Substitutions in a nanobody against a Paenibacillus mRNA interferase

Target, mRNA interferase from Paenibacillus: MAVAINNKVHNEAVKQFEIWLADLGDESKGSVQRGVRPVIIISNDKSNKFAPIVMVSPITSSSTKAKIPTHVSLKADEVGFIHDSVILFEQHLTIDKSQLIHKLVDMPVRYEDQLLRALEISTTRMFSR

Starting nanobody, numbered sequentially and not by an antibody scheme: QVQLVESGGGSVQPGGSLRLSCVVSGYTFSSLAIGWFRQVPGKGLEWVSGIRVRSGNTYYADSVKGRFTISQDNAKNTVYLQMNSLKPEDTAMYYCAAGREDDKDVIVLKYWGKGTQVTVSS

Modelled complex:
């Protein structure tokens, strides 16, 4: 039994690039990631402070997923996970803060550039000739 | 059901040492990944250290490398965190967490203890 989970304060300040356990709703929709799973917070700290909602990207254990620019690989032994995982920035979604269960870990700073790049690619037009 | 009981917390002065214990039951010990996390009230939950019981491989967050040592005693189903050169910044509630390394579908440590308080102050 995880006593720390039972004592989590849902109104704790949520920061960009924190990893949380979240309830994303019923599983069943093709390749869209649902259910209770880890997510990374991608909305900025001002929005996270004042809005009842946050934007998140799901994290999955699949090492066989095709590598695309909106995926960020996480090494388990750098973030305190059991298995290597992938953040799926192209599957970002908006959820209510009440769907956040508890924080799992702060993202190490060495990932920041990769995270910002994947977020940029997933949300902006790339100019190429 | 995996259960974890932490002990060994307390109050020490800066520069002191403590050893935390995490006694694990309810699953094959050698199939577990076990980690230590810490939380200061009002701040984030930080991963501190981890061990893969089967391989014995150990891992540390940069903030504790060289000061903390994680180890295991397989006969007692116990993981230890030896904390040396403690600083006021190490003050936190320390949690032991475990997950089944043999379960490929789970990526996070699901089972958590109740925590043990470490306080470093003059």
């Amino acid at each position: 039994m995880a006593v720390a989970i039972n004592n989590k304060v849902h109104n704790e300040a949520v920061k960009q690039f924190e990893i949380w356990l979240a309830d994303l709703g019923d599983e069943s929709k093709g390749s869209v990631q649902r259910g209770v799973r880890p997510v990374i917070i991608i909305s900025n700290d001002k929005s996270n402070k004042f809005a009842p909602i946050v934007m998140v990207s799901p994290i999955t254990s699949s090492s066989t997923k095709a590598k695309i620019p909106t995926h960020v690989s996480l090494k388990a032994d750098e973030v305190g996970f059991i298995h290597d995982s992938v953040i799926l920035f192209e599957q970002h979604l908006t959820i209510d803060k009440s769907q956040l269960i508890h924080k799992l870990v702060d993202m190490p700073v060495r990932y920041e550039d990769q995270l910002l790049r994947a977020l940029e690619i997933s949300t902006t037009r790339m100019f190429s000739r | 059901q995996v259960q974890l009981v932490e002990s060994g917390g307390g109050s020490v002065q800066p520069g002191g040492s403590l050893r935390l214990s995490c006694v694990v039951s309810g699953y094959t010990f050698s199939s577990l990944a076990i980690g230590w996390f810490r939380q200061v009230p009002g701040k984030g939950l930080e991963w501190v250290s981890g061990i893969r019981v089967r391989s014995g491989n150990t891992y540390y967050a940069d903030s504790v490398k060289g000061r903390f040592t994680i180890s295991q005693d397989n006969a007692k189903n116990t993981v230890y965190l030896q904390m040396n050169s403690l600083k006021p910044e190490d003050t936190a509630m320390y949690y032991c967490a475990a997950g089944r390394e043999d379960d490929k579908d789970v990526i996070v440590l699901k089972y958590w203890g109740k925590g043990t308080q470490v306080t470093v102050s003059s």

Every structure and every statement about binding here was computed, and none was measured.

Mutant 1. D103K, in CDR3, was expected to reduce affinity sharply relative to the starting design, the first incumbent. The backbone of the binder's Asp103 had made a hydrogen bond to the target's His83, whereas the mutant could not be placed on the target with confidence. Lysine has the same backbone groups, so the reversed charge or longer side chain may have disturbed the loop presenting them.

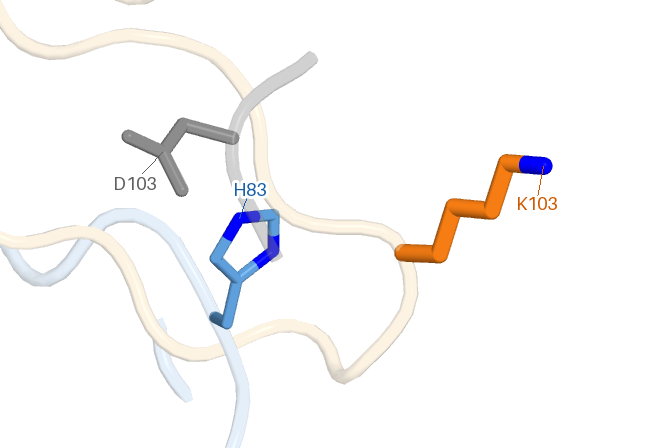
D103K near target His83, overlaid on the incumbent's pose, with the old side chain gray, the new one orange and target residues blue. Only one of the repeated predictions is pictured each time, with dashes for its possible hydrogen bonds; the text counts only contacts that most of the models share.

Mutant 2. R52T, in CDR2, brought a large drop in expected affinity. Arg52 had hydrogen-bonded to the backbone of the target's Phe81 and Ile82 while also lying against Ile82. No dependable binding mode emerged with threonine, which was probably too short to reach that target loop.

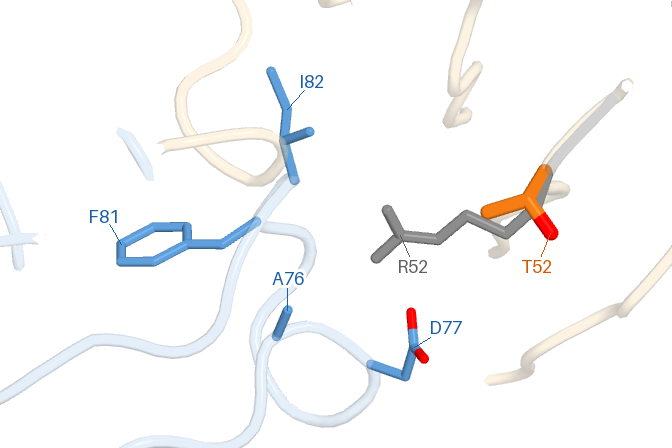
R52T overlaid on the incumbent's pose, with target Ala76, Asp77, Phe81 and Ile82.

Mutant 3. K110D, in CDR3, was expected to reduce affinity severely. The binder's Lys110 had no consistent contact with the target, yet the mutant's position in the complex became uncertain. The contacts did not explain this, although a charge reversal could have altered how CDR3 folded.

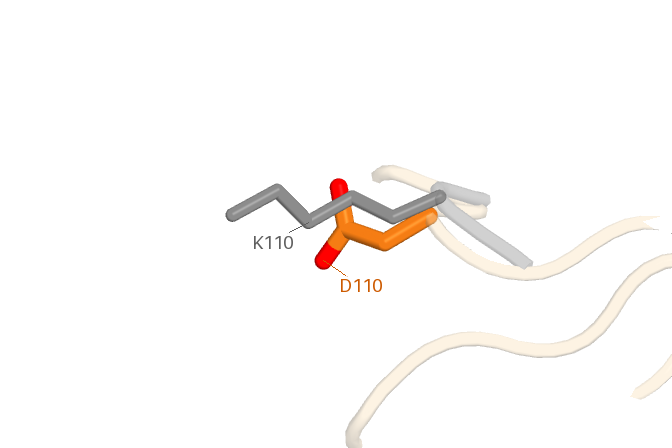
K110D overlaid on the incumbent's pose, with no target residue near enough to draw.

Mutant 4. With R52H in CDR2, expected affinity fell far below the incumbent's. Arginine's hydrogen bonds to the backbone of target Phe81 and Ile82 gave way to a complex that could not be reliably modelled. Histidine can donate a hydrogen bond, but it is shorter and mostly uncharged, so polarity alone appeared insufficient.

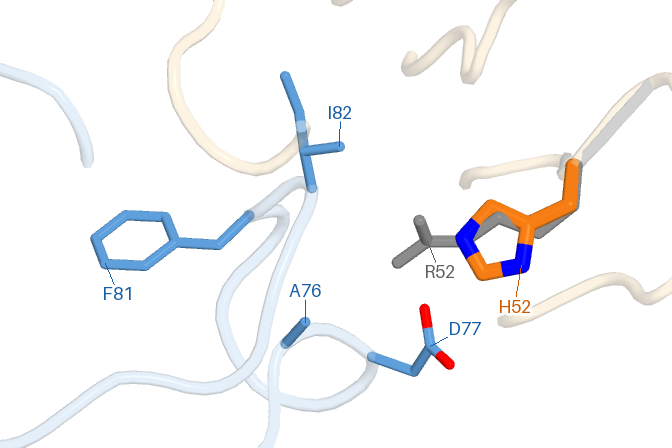
R52H overlaid on the incumbent's pose, beside target Ala76, Asp77, Phe81 and Ile82.

Mutant 5. R52Y, also in CDR2, was expected to reduce affinity greatly. Tyrosine offered more reach than threonine or histidine but likewise gave no convincing complex. Together, these mutants suggested that the target backbone at Phe81 and Ile82 suited arginine's combination of a flexible stem and a charged tip with several hydrogen-bond donors.

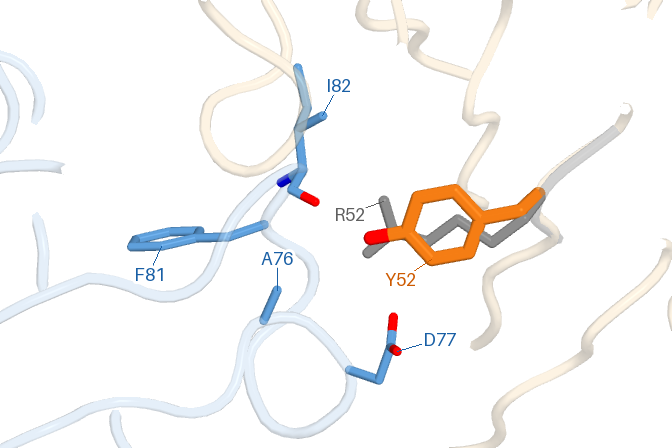
R52Y overlaid on the incumbent's pose, near target Ala76, Asp77, Phe81 and Ile82.

Mutant 6. For R100Y, in CDR3, the expectation was a large reduction in affinity. Arg100 had only grazed the target's Ile82 and His83, and the tyrosine mutant had no well-defined placement. Such faint contacts could hardly account for the loss. A rigid aromatic ring may instead have fitted poorly within the binder's own loop.

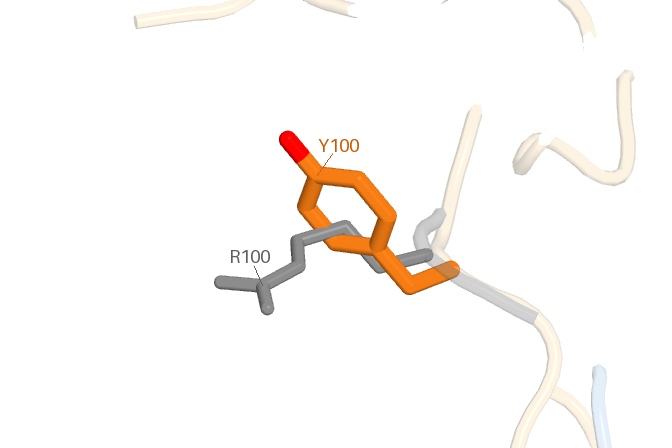
R100Y overlaid on the incumbent's pose, with no target residue within drawing range.

Mutant 7. G99A, at the start of CDR3, was expected to reduce affinity by a wide margin. Gly99 had made marginal contact with the target's Ile82, and adding a methyl group left the binding mode uncertain. There may have been no room for a side chain, or the loop may have needed backbone angles that glycine adopts most easily.

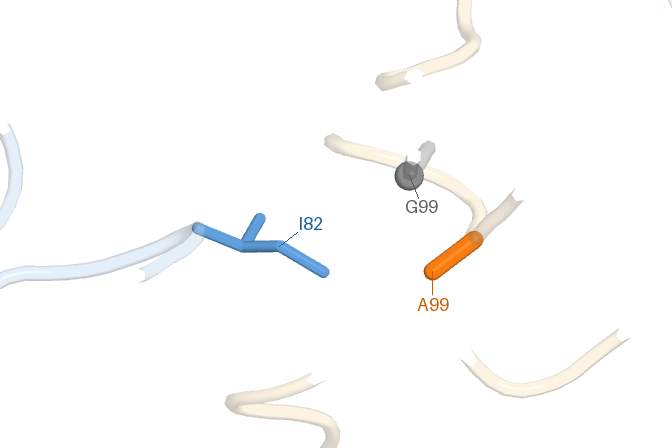
G99A shown with target Ile82.

Mutant 8. R100M, in CDR3, was expected to enhance affinity, and this mutant became the incumbent. Met100 brushed the target's Ile82 and His83 just as lightly as arginine had. Elsewhere, the binder's Asp62 gained a salt bridge with the target's Arg110, while the binder's Ala33 lost its packing against Ile82. The contacts at position 100 did not explain the gain. Methionine keeps arginine's slender, flexible shape, which tyrosine lacks, and removing the charge while keeping that shape may have let the binder settle differently.

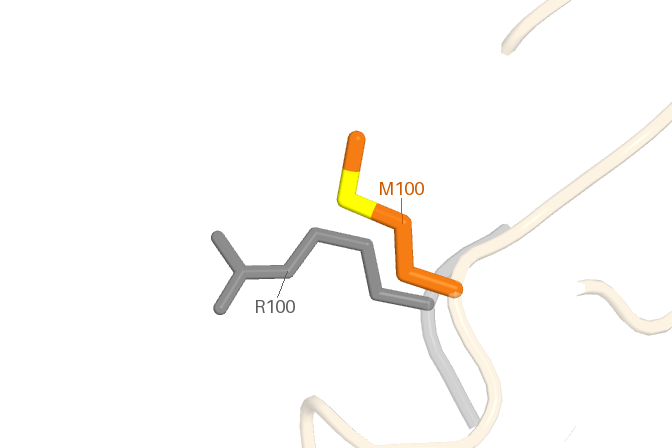
R100M in close-up, with no target residue close enough to appear.

Mutant 9. L109Y, in CDR3, lowered expected affinity steeply against the new incumbent. Leu109 had rested on the target's Ile82, a natural pairing of aliphatic side chains. With tyrosine the complex could not be placed reliably, perhaps because the larger ring and its hydroxyl did not fit that close nonpolar contact.

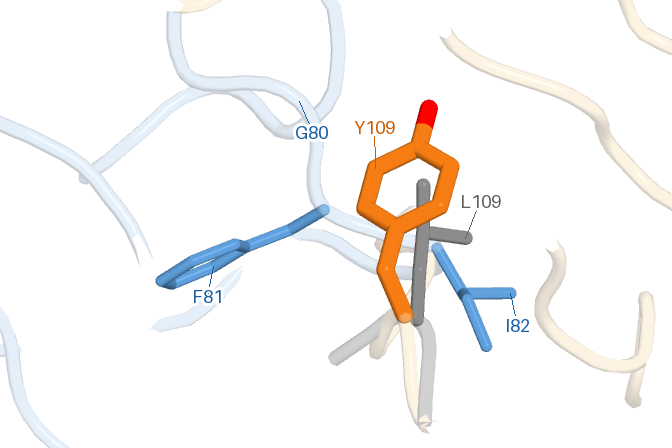
L109Y overlaid on the incumbent's pose, with target Gly80, Phe81 and Ile82.

Mutant 10. I107F, in CDR3, was expected to reduce affinity substantially. In the incumbent, Ile107 sat against the target's Ile59, Thr60, Ser61 and Phe81, and its backbone hydrogen-bonded to the backbone of Ile82. Phenylalanine preserved the hydrophobic character but yielded no trustworthy complex. The site probably selected for shape, and a bulkier side chain could have disrupted the packing and the backbone pairing together.

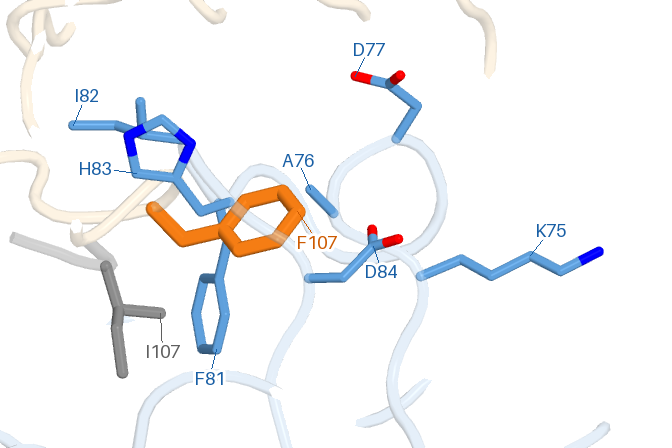
I107F overlaid on the incumbent's pose, among target residues including Phe81, Ile82, His83 and Asp84.

Mutant 11. A large loss of affinity was expected from E101Y, in CDR3. Glu101 had used its backbone to hydrogen-bond to the target's His83, and the mutant's binding mode was unresolved. Since tyrosine could in principle make the same bond, the cost may have come from added bulk or lost negative charge reshaping the loop.

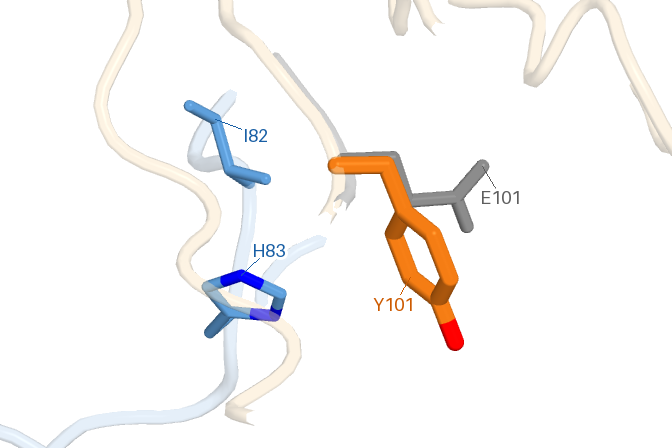
E101Y overlaid on the incumbent's pose, next to target Ile82 and His83.

Mutant 12. V108S, in CDR3, was expected to reduce affinity drastically. Val108 had nestled against a nonpolar patch formed by the target's Pro38, Phe81 and Leu104, while the serine mutant found no reliable placement. A small polar side chain would cover less of this patch and offer a hydroxyl to side chains unable to hydrogen-bond with it, a plausible reason for the loss.

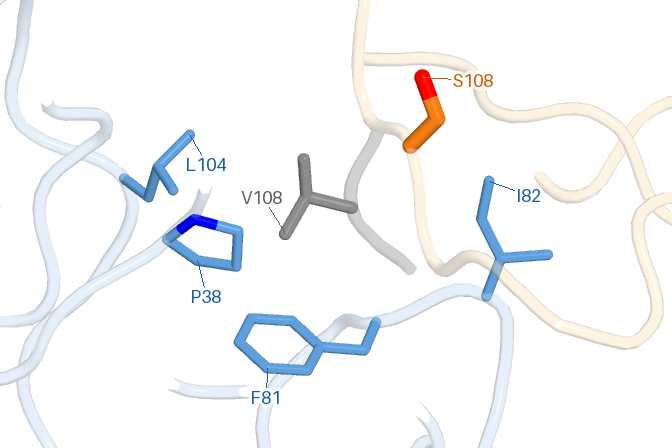
V108S overlaid on the incumbent's pose, facing target Pro38, Phe81, Ile82 and Leu104.

Mutant 13. K104P, in CDR3, was expected to leave affinity essentially unchanged and was not carried forward. Like lysine, Pro104 only skimmed the target's His83. The binder's Ala33 and Glu101 gained packing against target Ile82, and the backbone of its Val106 gained a hydrogen bond to His83. The loop seemed to tolerate proline's constraint and the loss of charge, but the extra contacts brought no clear predicted benefit.

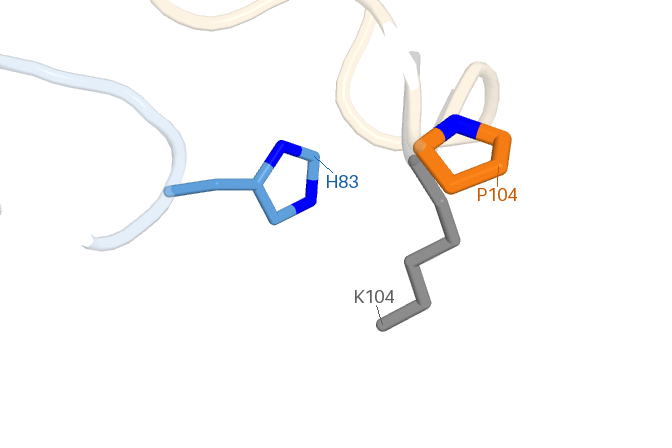
K104P shown with target His83.

Mutant 14. K104Y, in CDR3, was expected to reduce affinity heavily. Lysine's faint contact with the target's His83 was replaced by an uncertain binding mode. Because proline had been tolerated, loss of the positive charge was an unlikely sole cause. Tyrosine's bulk or its effect on the loop's conformation seemed more plausible, though the contacts did not settle the matter.

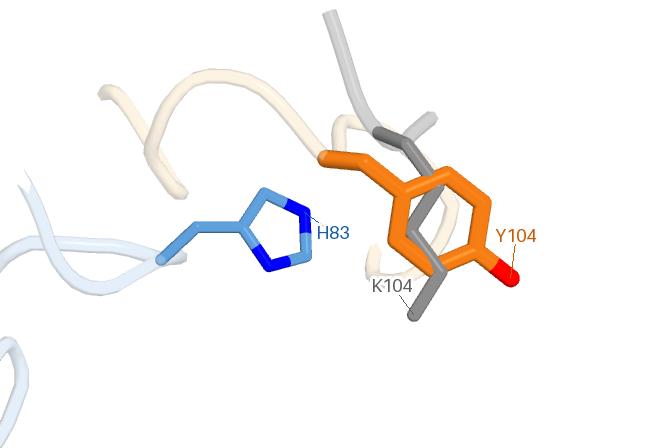
K104Y overlaid on the incumbent's pose, near target His83.

Mutant 15. With L109V in CDR3, affinity was expected to fall sharply. Leucine had packed against the target's Ile82, whereas valine gave no credible complex despite also being aliphatic. Valine is shorter and branches closer to the backbone. Taken with the tyrosine result, this suggested that the position needed something close to leucine's size and shape.

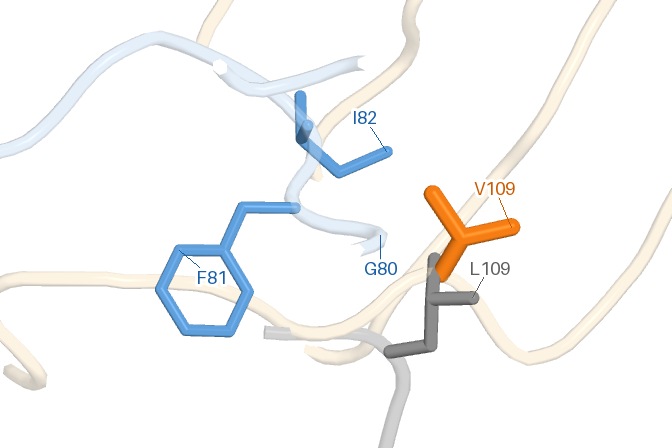
L109V shown with target Gly80, Phe81 and Ile82.

Mutant 16. V108F, in CDR3, was expected to enhance affinity and was kept alongside R100M. Phe108 retained valine's contacts with the target's Pro38, Phe81 and Leu104 and reached Leu21 as well. The binder's Leu45 gained packing against target Val105. Its Ile107 gained contact with His83 but lost Thr60, and its Glu101 lost the backbone hydrogen bond to His83. The ring probably filled the nonpolar patch more completely, consistent with the loss predicted for the small, polar serine.

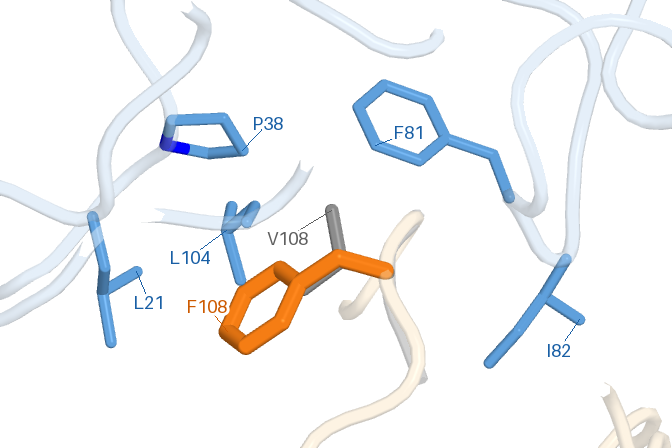
V108F shown with target Leu21, Pro38, Phe81, Ile82 and Leu104.

The best design overall carried R100M and V108F. Its expected affinity was far above that of the starting nanobody, although confidence in the modelled interface was only moderate.

Final nanobody: QVQLVESGGGSVQPGGSLRLSCVVSGYTFSSLAIGWFRQVPGKGLEWVSGIRVRSGNTYYADSVKGRFTISQDNAKNTVYLQMNSLKPEDTAMYYCAAGMEDDKDVIFLKYWGKGTQVTVSS

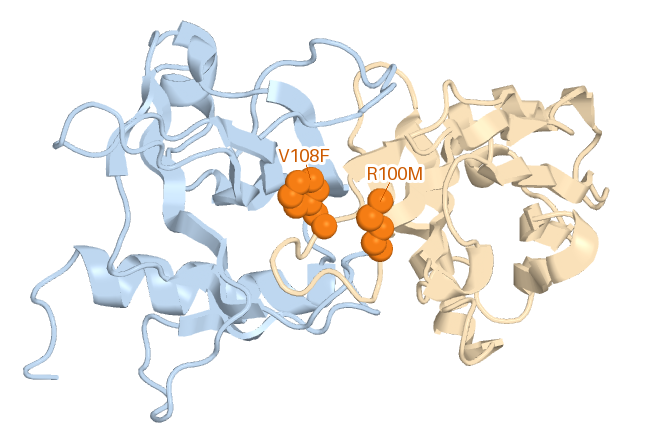
The whole final complex, with the target pale blue, the binder pale orange and the R100M and V108F side chains as orange spheres.

The predictions favored a binder that gripped the target loop from Asp77 to His83 and covered the neighboring nonpolar strand residues. In the final model, the binder's Arg52 hydrogen-bonded to the backbone of Phe81 and Ile82 and formed a salt bridge with Asp77. Its Ile107 paired backbones with Ile82 and packed against Pro38, Ile59, Ser61, Phe81 and His83. The binder's Leu109 and Ala33 rested on Ile82, and its Asp103 backbone bonded to His83. The framework contributed too, although no substitution tested it: Trp47 covered target Asp77 to Gly80, Phe37 and Leu45 met Val105, and Leu45 paired backbones with Asp106.

The preferred binder side chains were arginine at 52, compact aliphatic isoleucine and leucine at 107 and 109, and a large nonpolar ring at 108, facing target Leu21, Pro38, Phe81 and Leu104. Glycine at 99 and flexible, uncharged methionine at 100 were favored despite minimal contact. The predictions argued against serine at 108, resizing 107 or 109, and reversing the charge at 103 or 110. They also disfavored tyrosine wherever it was tried, at 52, 100, 101, 104 and 109. Aromatic bulk helped predicted affinity only at 108, where a hydrophobic target surface appeared to have room for it.